# Fitting a minibinder to acyl carrier protein

One serine defines acyl carrier protein: it carries the phosphopantetheine arm that holds a growing fatty acid chain. The site explored here runs from that serine along a helix of leucine and valine side chains, bordered by acidic residues. A 94-residue minibinder faces it with its first and fourth helices.

The target sequence: MATTEEIRSDLAEIVNEVAGIDVADVQLDKSFVDDLDVDSLSMVEVVVAAEEKFGVSIPDEEVKNLKTVGDAVSFIEKASANA

The starting binder: SLADRQEVYRVIREVARAAFKEAMRILKAAGIEIGADDEAGKEDGFRLFLEIFMRRLEAYPGLSEEKKRRIRGMSERLHRLAFEKLLQKYLAAQ

Backbone model:
């Protein structure tokens, strides 16, 4: 079972690969849009890459609720535990 | 490499924006408008968008065949979500 920090670290690499955001900036309390300046198309790519990386499904209605890095990590933790 | 993966994502966004713009110009010229609740129209628009996306990808200058194959192999979900986000923004601006 991947830890919270392991998931955050892997997600930070995805955000860097997709949007060029420094991995050090991708912390649990940061908002993708407001703090990290990840635009809506970049966010689509992050979501799809995260689904592939973590082997989870993120329904469209849940994507709207993933405002912070912590929101995404929490969702992935829960979704991975149910897999 | 990291640079290669970053380029792939940048290309996807660039091609998606161009393909969407072209798709909307074609539909507008045909007198077709896609409403927010028009699921059949959205599906037709997505299929046009995807066709244009693939054509523009094949013609994309300076992109290796390996990177083109990687983008072609990406899931339809990526393209559909991209289309939906672009359409959402387009409709909000009308």
């Amino acid at each position: 079972m991947a830890t919270t920090e392991e998931i955050r670290s892997d997600l930070a690499e995805i955000v860097n690969e997709v949007a060029g955001i420094d991995v050090a900036d991708v912390q649990l309390d940061k908002s993708f849009v407001d703090d990290l300046d990840v635009d809506s198309l970049s966010m689509v790519e992050v979501v799809v890459a995260a689904e592939e990386k973590f082997g989870v499904s993120i329904p469209d209605e849940e994507v709207k609720n993933l405002k912070t890095v912590g929101d995404a990590v929490s969702f992935i933790e829960k979704a991975s535990a149910n897999a | 490499s990291l640079a290669d993966r970053q380029e792939v994502y940048r290309v996807i966004r660039e091609v998606a924006r161009a393909a969407f713009k072209e798709a909307m110009r074609i539909l507008k010229a045909a007198g077709i408008e896609i409403g927010a609740d028009d699921e059949a129209g959205k599906e037709d628009g997505f299929r046009l968008f995807l066709e244009i996306f693939m054509r523009r990808l094949e013609a994309y200058p300076g992109l290796s065949e390996e990177k083109k194959r990687r983008i072609r192999g990406m899931s339809e979900r990526l393209h559909r979500l991209a289309f939906e986000k672009l359409l959402q923004k387009y409709l909000a601006a009308q």

All structures and outcomes here come from computation, and none has been measured in an experiment. Each mutant is made from, and compared with, the current lead, meaning the best design so far.

## The acidic edges

What affinity change is expected from Arg5Ser? A large decrease. In the starting binder, Arg5 on helix 1 lies against the target's Glu17 and forms a salt bridge with it. With serine there, the binder cannot be placed on the target with confidence. The mutation removes both length and charge, so this mutant alone cannot say which matters.

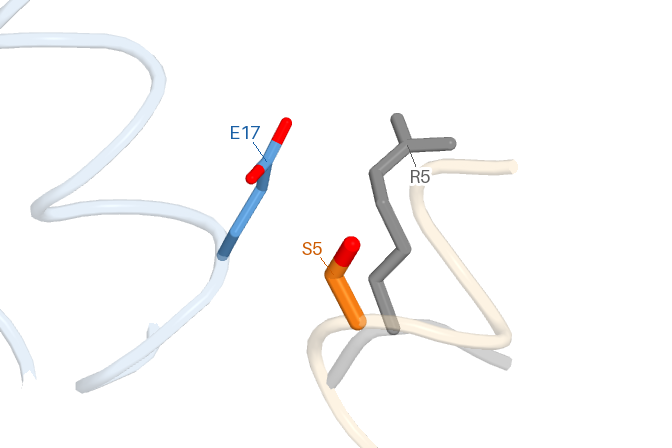
Arg5Ser overlaid on the earlier design's pose beside target Glu17, with the old side chain in gray, the new one in orange and the target in blue. Only one of the repeated predictions is pictured each time, with dashes for its possible hydrogen bonds; some don't hold up in repeat predictions, and the text doesn't count them.

Does Glu84Lys impair predicted binding? No, it improves it greatly. Glu84, on binder helix 4, holds a negative charge close to the target's Asp60, and lysine turns that likely repulsion into a salt bridge. The binder's Lys85 also gains contact with target Ser40. This mutant becomes the current lead.

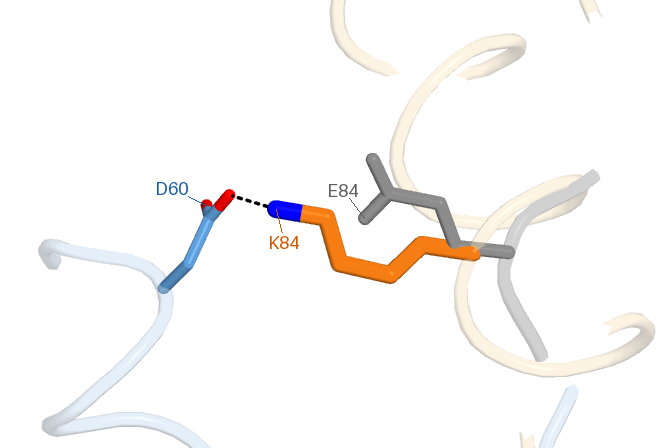
Glu84Lys with the target's Asp60.

## The hydrophobic center

Would Leu81Val outcompete the current lead for the target? No, it is predicted to lose by a wide margin. Leu81 on helix 4 rests against the target's Val44, and the mutant has no reliably modelled pose. Valine is also hydrophobic, but it is shorter and less comfortable in a helix, and either could explain the loss.

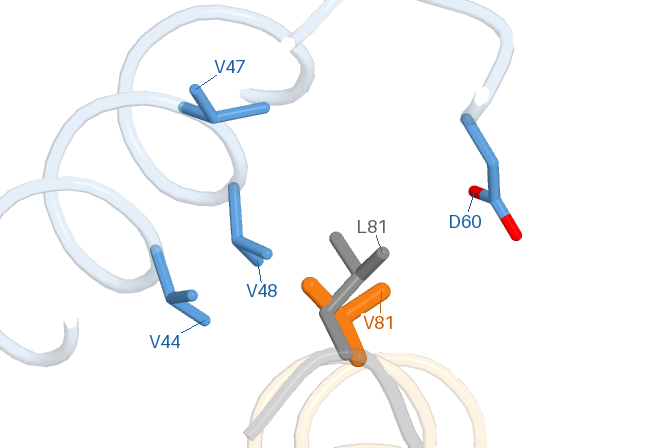
Leu81Val overlaid on the earlier pose, with target Val44, Val47, Val48 and Asp60.

Imagine the current lead with Leu81Arg instead: how would its affinity compare? It is predicted to be much lower. Arginine gives up Val44 to form salt bridges with target Glu51 and Asp60 and a hydrogen bond to the backbone of Ile58. The binder's Arg77 already uses those partners, and it loses its own bridge to Asp60. The mutation seems to trade a hydrophobic contact for competition between neighbors.

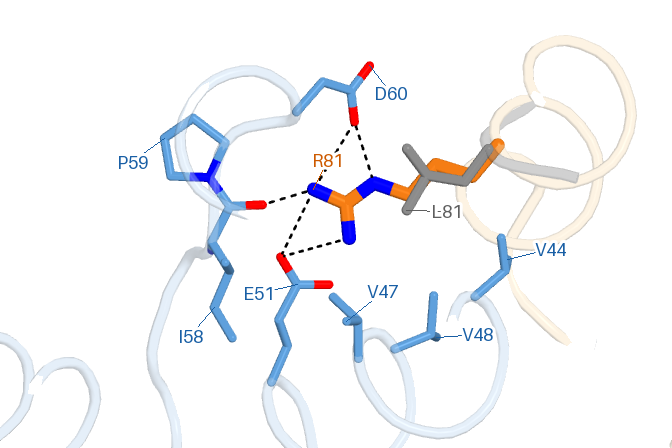
Leu81Arg among target residues including Val44, Glu51, Ile58 and Asp60.

## The face of helix 1

What is the expected effect of Arg5Ser now that Lys84 is present? Again, a large drop in affinity. This time the binder adopts a different pose, in which Ser5 touches target Ser40 and Met43 and hydrogen-bonds to the Ser40 backbone. These contacts appear to be a poor substitute for arginine's hold on Glu17.

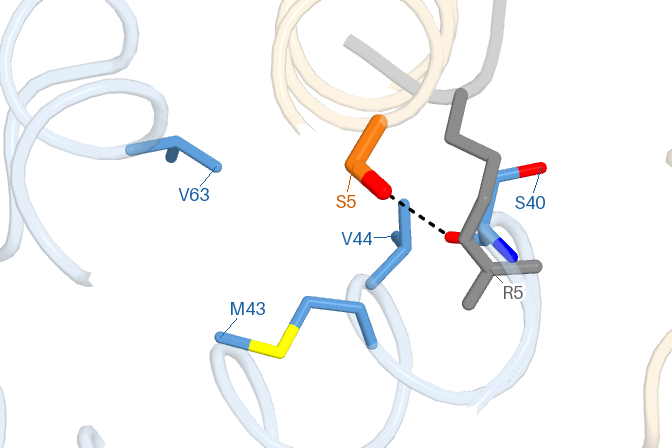
Arg5Ser with target Ser40, Met43, Val44 and Val63, the old binder overlaid on the new pose.

Does Leu2Tyr impair binding? Yes, severely, according to the prediction. Leu2, at the start of helix 1, sits against target Glu17, whereas tyrosine meets Glu51 in a shifted pose. The larger ring may not fit the original arrangement.

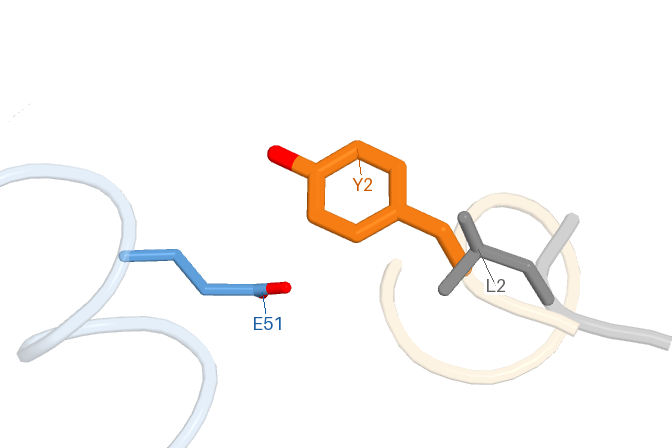
Leu2Tyr with target Glu51, the old binder overlaid on the new pose.

Would Tyr9Leu outcompete the current lead? No, it is expected to fall far behind. Tyr9 on helix 1 lies across the target's Val18 and Glu45, and with leucine no trustworthy pose emerges. A broad ring with a polar tip probably suits this partly greasy, partly charged surface better than a smaller aliphatic group.

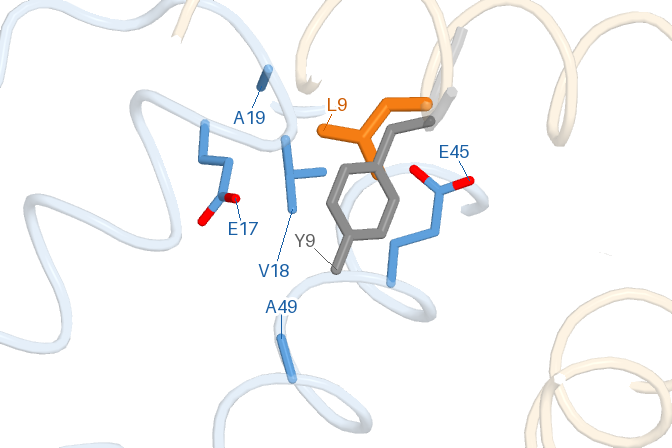
Tyr9Leu overlaid on the earlier pose, with target residues including Glu17, Val18 and Glu45.

## Around Ser40 and Leu41

Suppose the only mutation is Leu86Lys: how would affinity compare? The computed affinity is far lower. Leu86 on helix 4 meets the target's Leu41, while the lysine mutant cannot be positioned with any certainty. The likely cost is putting a charge where two hydrophobic side chains shield each other from water.

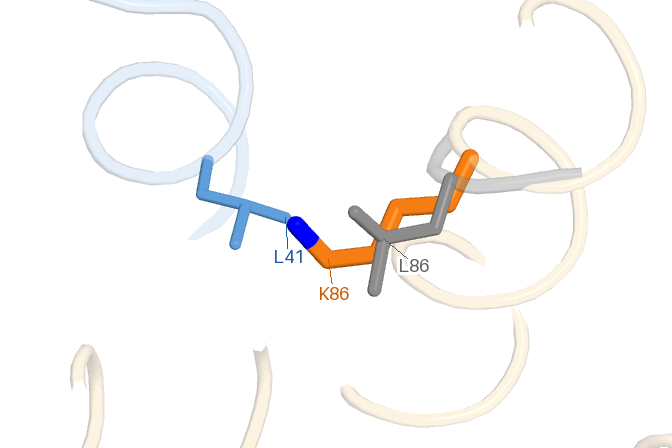
Leu86Lys overlaid on the earlier pose, with target Leu41.

What affinity change is expected from Lys89Glu? An increase. Lys89 on helix 4 only grazes the target's Ser40, but glutamate, a good hydrogen-bond acceptor, bonds to it. That gain plausibly outweighs two losses: the binder's Arg17 gives up its salt bridge to target Asp39, and Arg77 fits less closely against target Glu51. Glu89 joins Lys84 in the current lead.

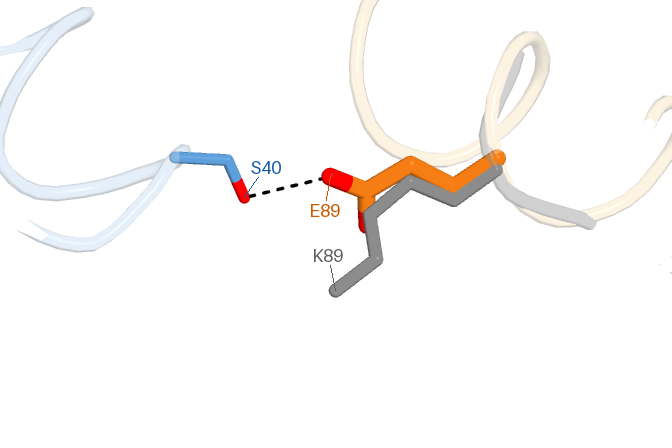
Lys89Glu with the target's Ser40.

Does Arg13Leu impair predicted binding? Yes, greatly. Arg13 on helix 1 lies against target Leu41, Ser42 and Glu45, hydrogen-bonds to Ser42 and the Val18 backbone, and forms a salt bridge with Glu45. Leucine keeps only the Leu41 contact.

Elsewhere, Arg17 regains its bridge to target Asp39, Arg77 settles back against Glu51, and Lys85 reaches Leu41. These gains apparently cannot replace a polar network that ties the binder to two separate stretches of the target.

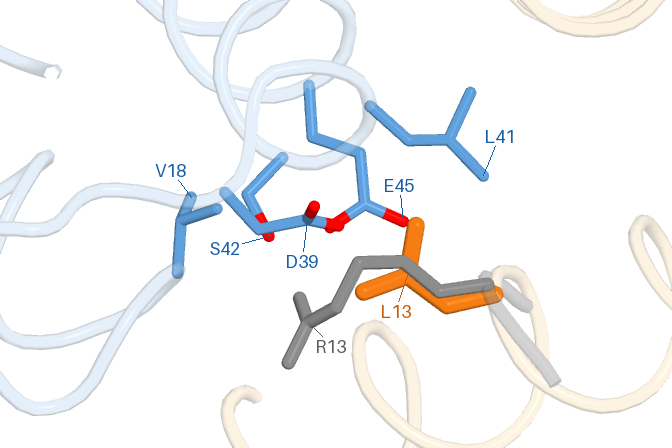
Arg13Leu with target Val18, Asp39, Leu41, Ser42 and Glu45.

## The flanks at Glu51 and Glu17

Would Ser75Phe outcompete the current lead? No, it is predicted to lose. Ser75, in the binder loop before helix 4, just brushes target Val48 and Glu52, and phenylalanine finds no lasting partner. Nearby, Arg77 switches to a salt bridge with target Glu52, abandoning its bonds to Glu51, Asp60 and the Ile58 backbone. That disruption probably explains the decline, even though Arg17 gains bonds to target Asp39 and Ser40.

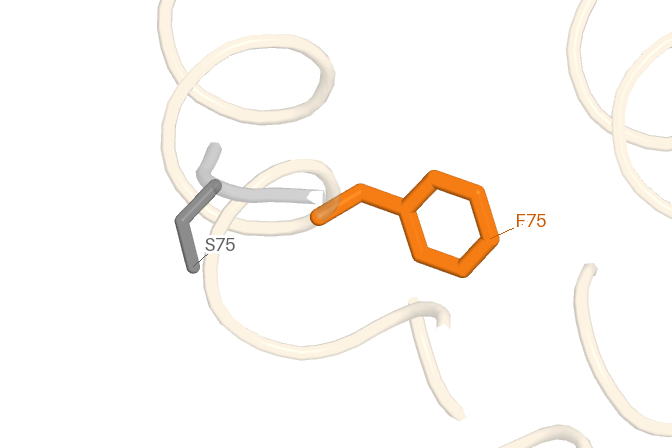
Ser75Phe with the old binder overlaid on the new pose and no target residue near enough to draw.

Picture a binder that differs only by Arg5Lys: how would its affinity compare? It is predicted to be roughly unchanged. Lysine, like arginine, is long and positive, and it keeps both the packing and the salt bridge with target Glu17. The current lead retains Arg5.

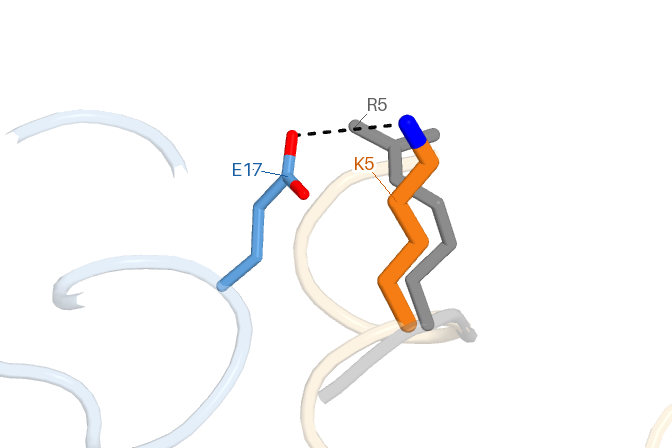
Arg5Lys with the target's Glu17.

What is the expected affinity change for Arg77His? A decrease. Histidine at this helix 4 position still touches target Val48 and hydrogen-bonds to Glu51. Being shorter and mostly uncharged, however, it seems unable to replace arginine's salt bridges to Glu51 and Asp60 or its bond to the Ile58 backbone. The binder's Leu81 also loses contact with target Val44.

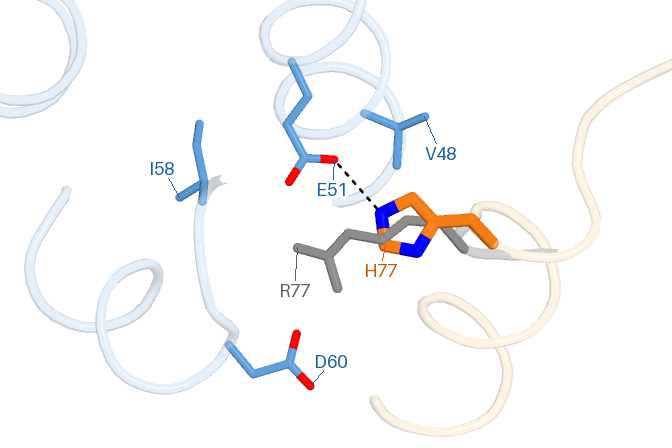
Arg77His with target Val48, Glu51, Ile58 and Asp60.

## The neighborhoods of Val44 and Glu17

Does Lys85Val impair binding? No, predicted binding improves. Lys85 on helix 4 touches target Ser40 and Val44. Valine keeps only the Val44 contact, and the binder's Arg17 recovers its salt bridge with target Asp39. A compact nonpolar group may suit this hydrophobic spot better, and the restored bridge may help too. Val85 is carried forward with Lys84 and Glu89.

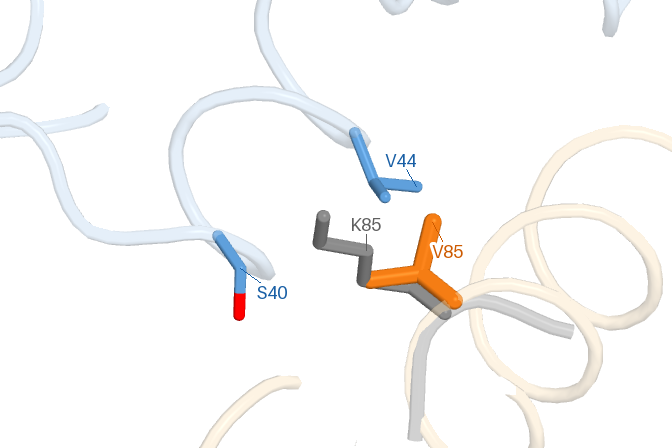
Lys85Val with target Ser40 and Val44.

Would Arg5Lys outcompete this updated lead? Probably not, as the two look evenly matched in the prediction. Lysine once more reproduces arginine's contact and charge pairing with target Glu17, and Arg5 stays.

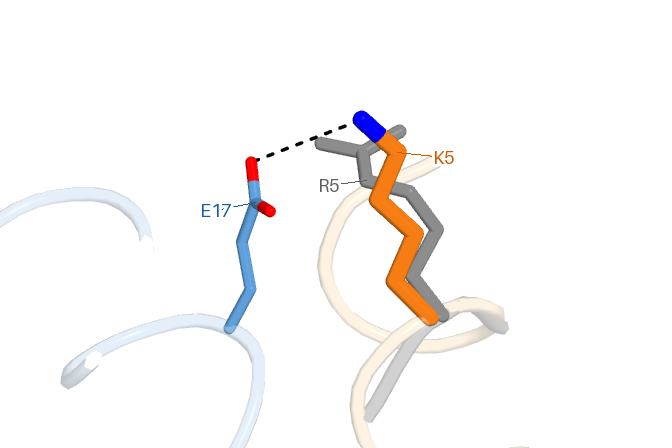
Arg5Lys beside target Glu17.

Imagine the current lead with Ala82Phe: how would its affinity compare? The modelled affinity is lower. Ala82 on helix 4 scarcely reaches target Leu41 and Val44, while phenylalanine presses against both and against Glu45. The binder's Leu78 gains contact with Val44, but Leu81 loses its contact with target Val47. The added contacts do not explain the decline, though the ring may crowd an already close fit.

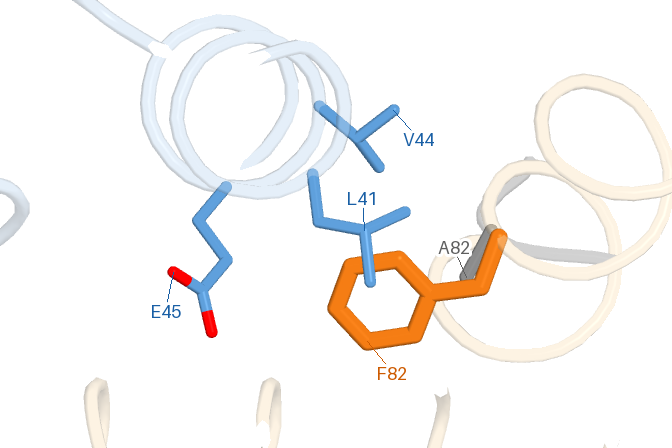
Ala82Phe with target Leu41, Val44 and Glu45.

What affinity change is expected from Arg5Leu? None to speak of. Leucine loses the salt bridge to target Glu17 but still lies against that residue. Since lysine and leucine are tolerated and serine is not, position 5 seems to need enough side chain to pack more than it needs a charge. The current lead keeps arginine.

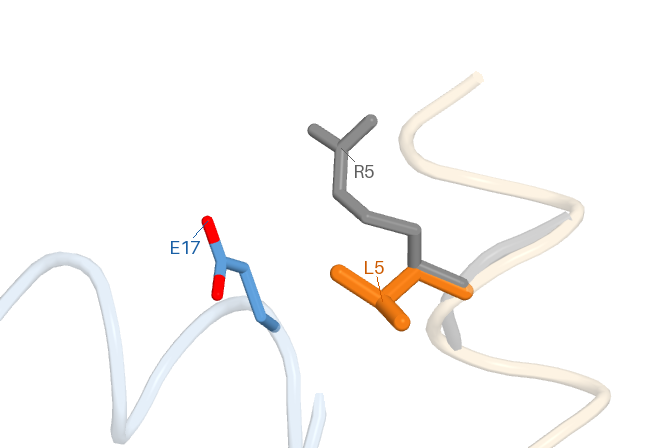
Arg5Leu with the target's Glu17.

## The whole interface

The best design overall carries Glu84Lys, Lys85Val and Lys89Glu, all on helix 4, and is predicted to bind far better than the starting binder, in a confidently modelled pose.

Its sequence: SLADRQEVYRVIREVARAAFKEAMRILKAAGIEIGADDEAGKEDGFRLFLEIFMRRLEAYPGLSEEKKRRIRGMSERLHRLAFKVLLQEYLAAQ

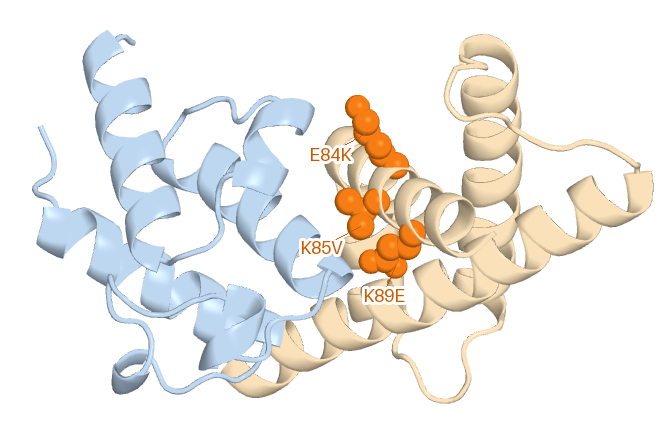
The final complex, with the target in pale blue, the binder in pale orange and the side chains that differ from the start as orange spheres.

The predictions favor a binder that meets the target's hydrophobic strip with nonpolar side chains of matching size: Leu81 and Val85 against Val44, Leu86 against Leu41, and a small alanine at position 82. Around that strip, they favor long, positive side chains facing the target's acids, with Arg13 at Glu45, Arg77 between Glu51 and Asp60, and Lys84 at Asp60. Glu89 supplies a hydrogen-bond partner for target Ser40.

On helix 1, the preferred arrangement has Tyr9 across target Val18 and Glu45, and Leu2 against Glu17. Position 5 also packs there, and arginine, lysine or leucine serves about equally well.

The predictions argue against an acid facing Asp60, a charge at binder position 81 or 86, and bulky rings at positions 2, 75 and 82. They also disfavor serine at position 5 and the smaller replacements tried at 9, 13, 77 and 81.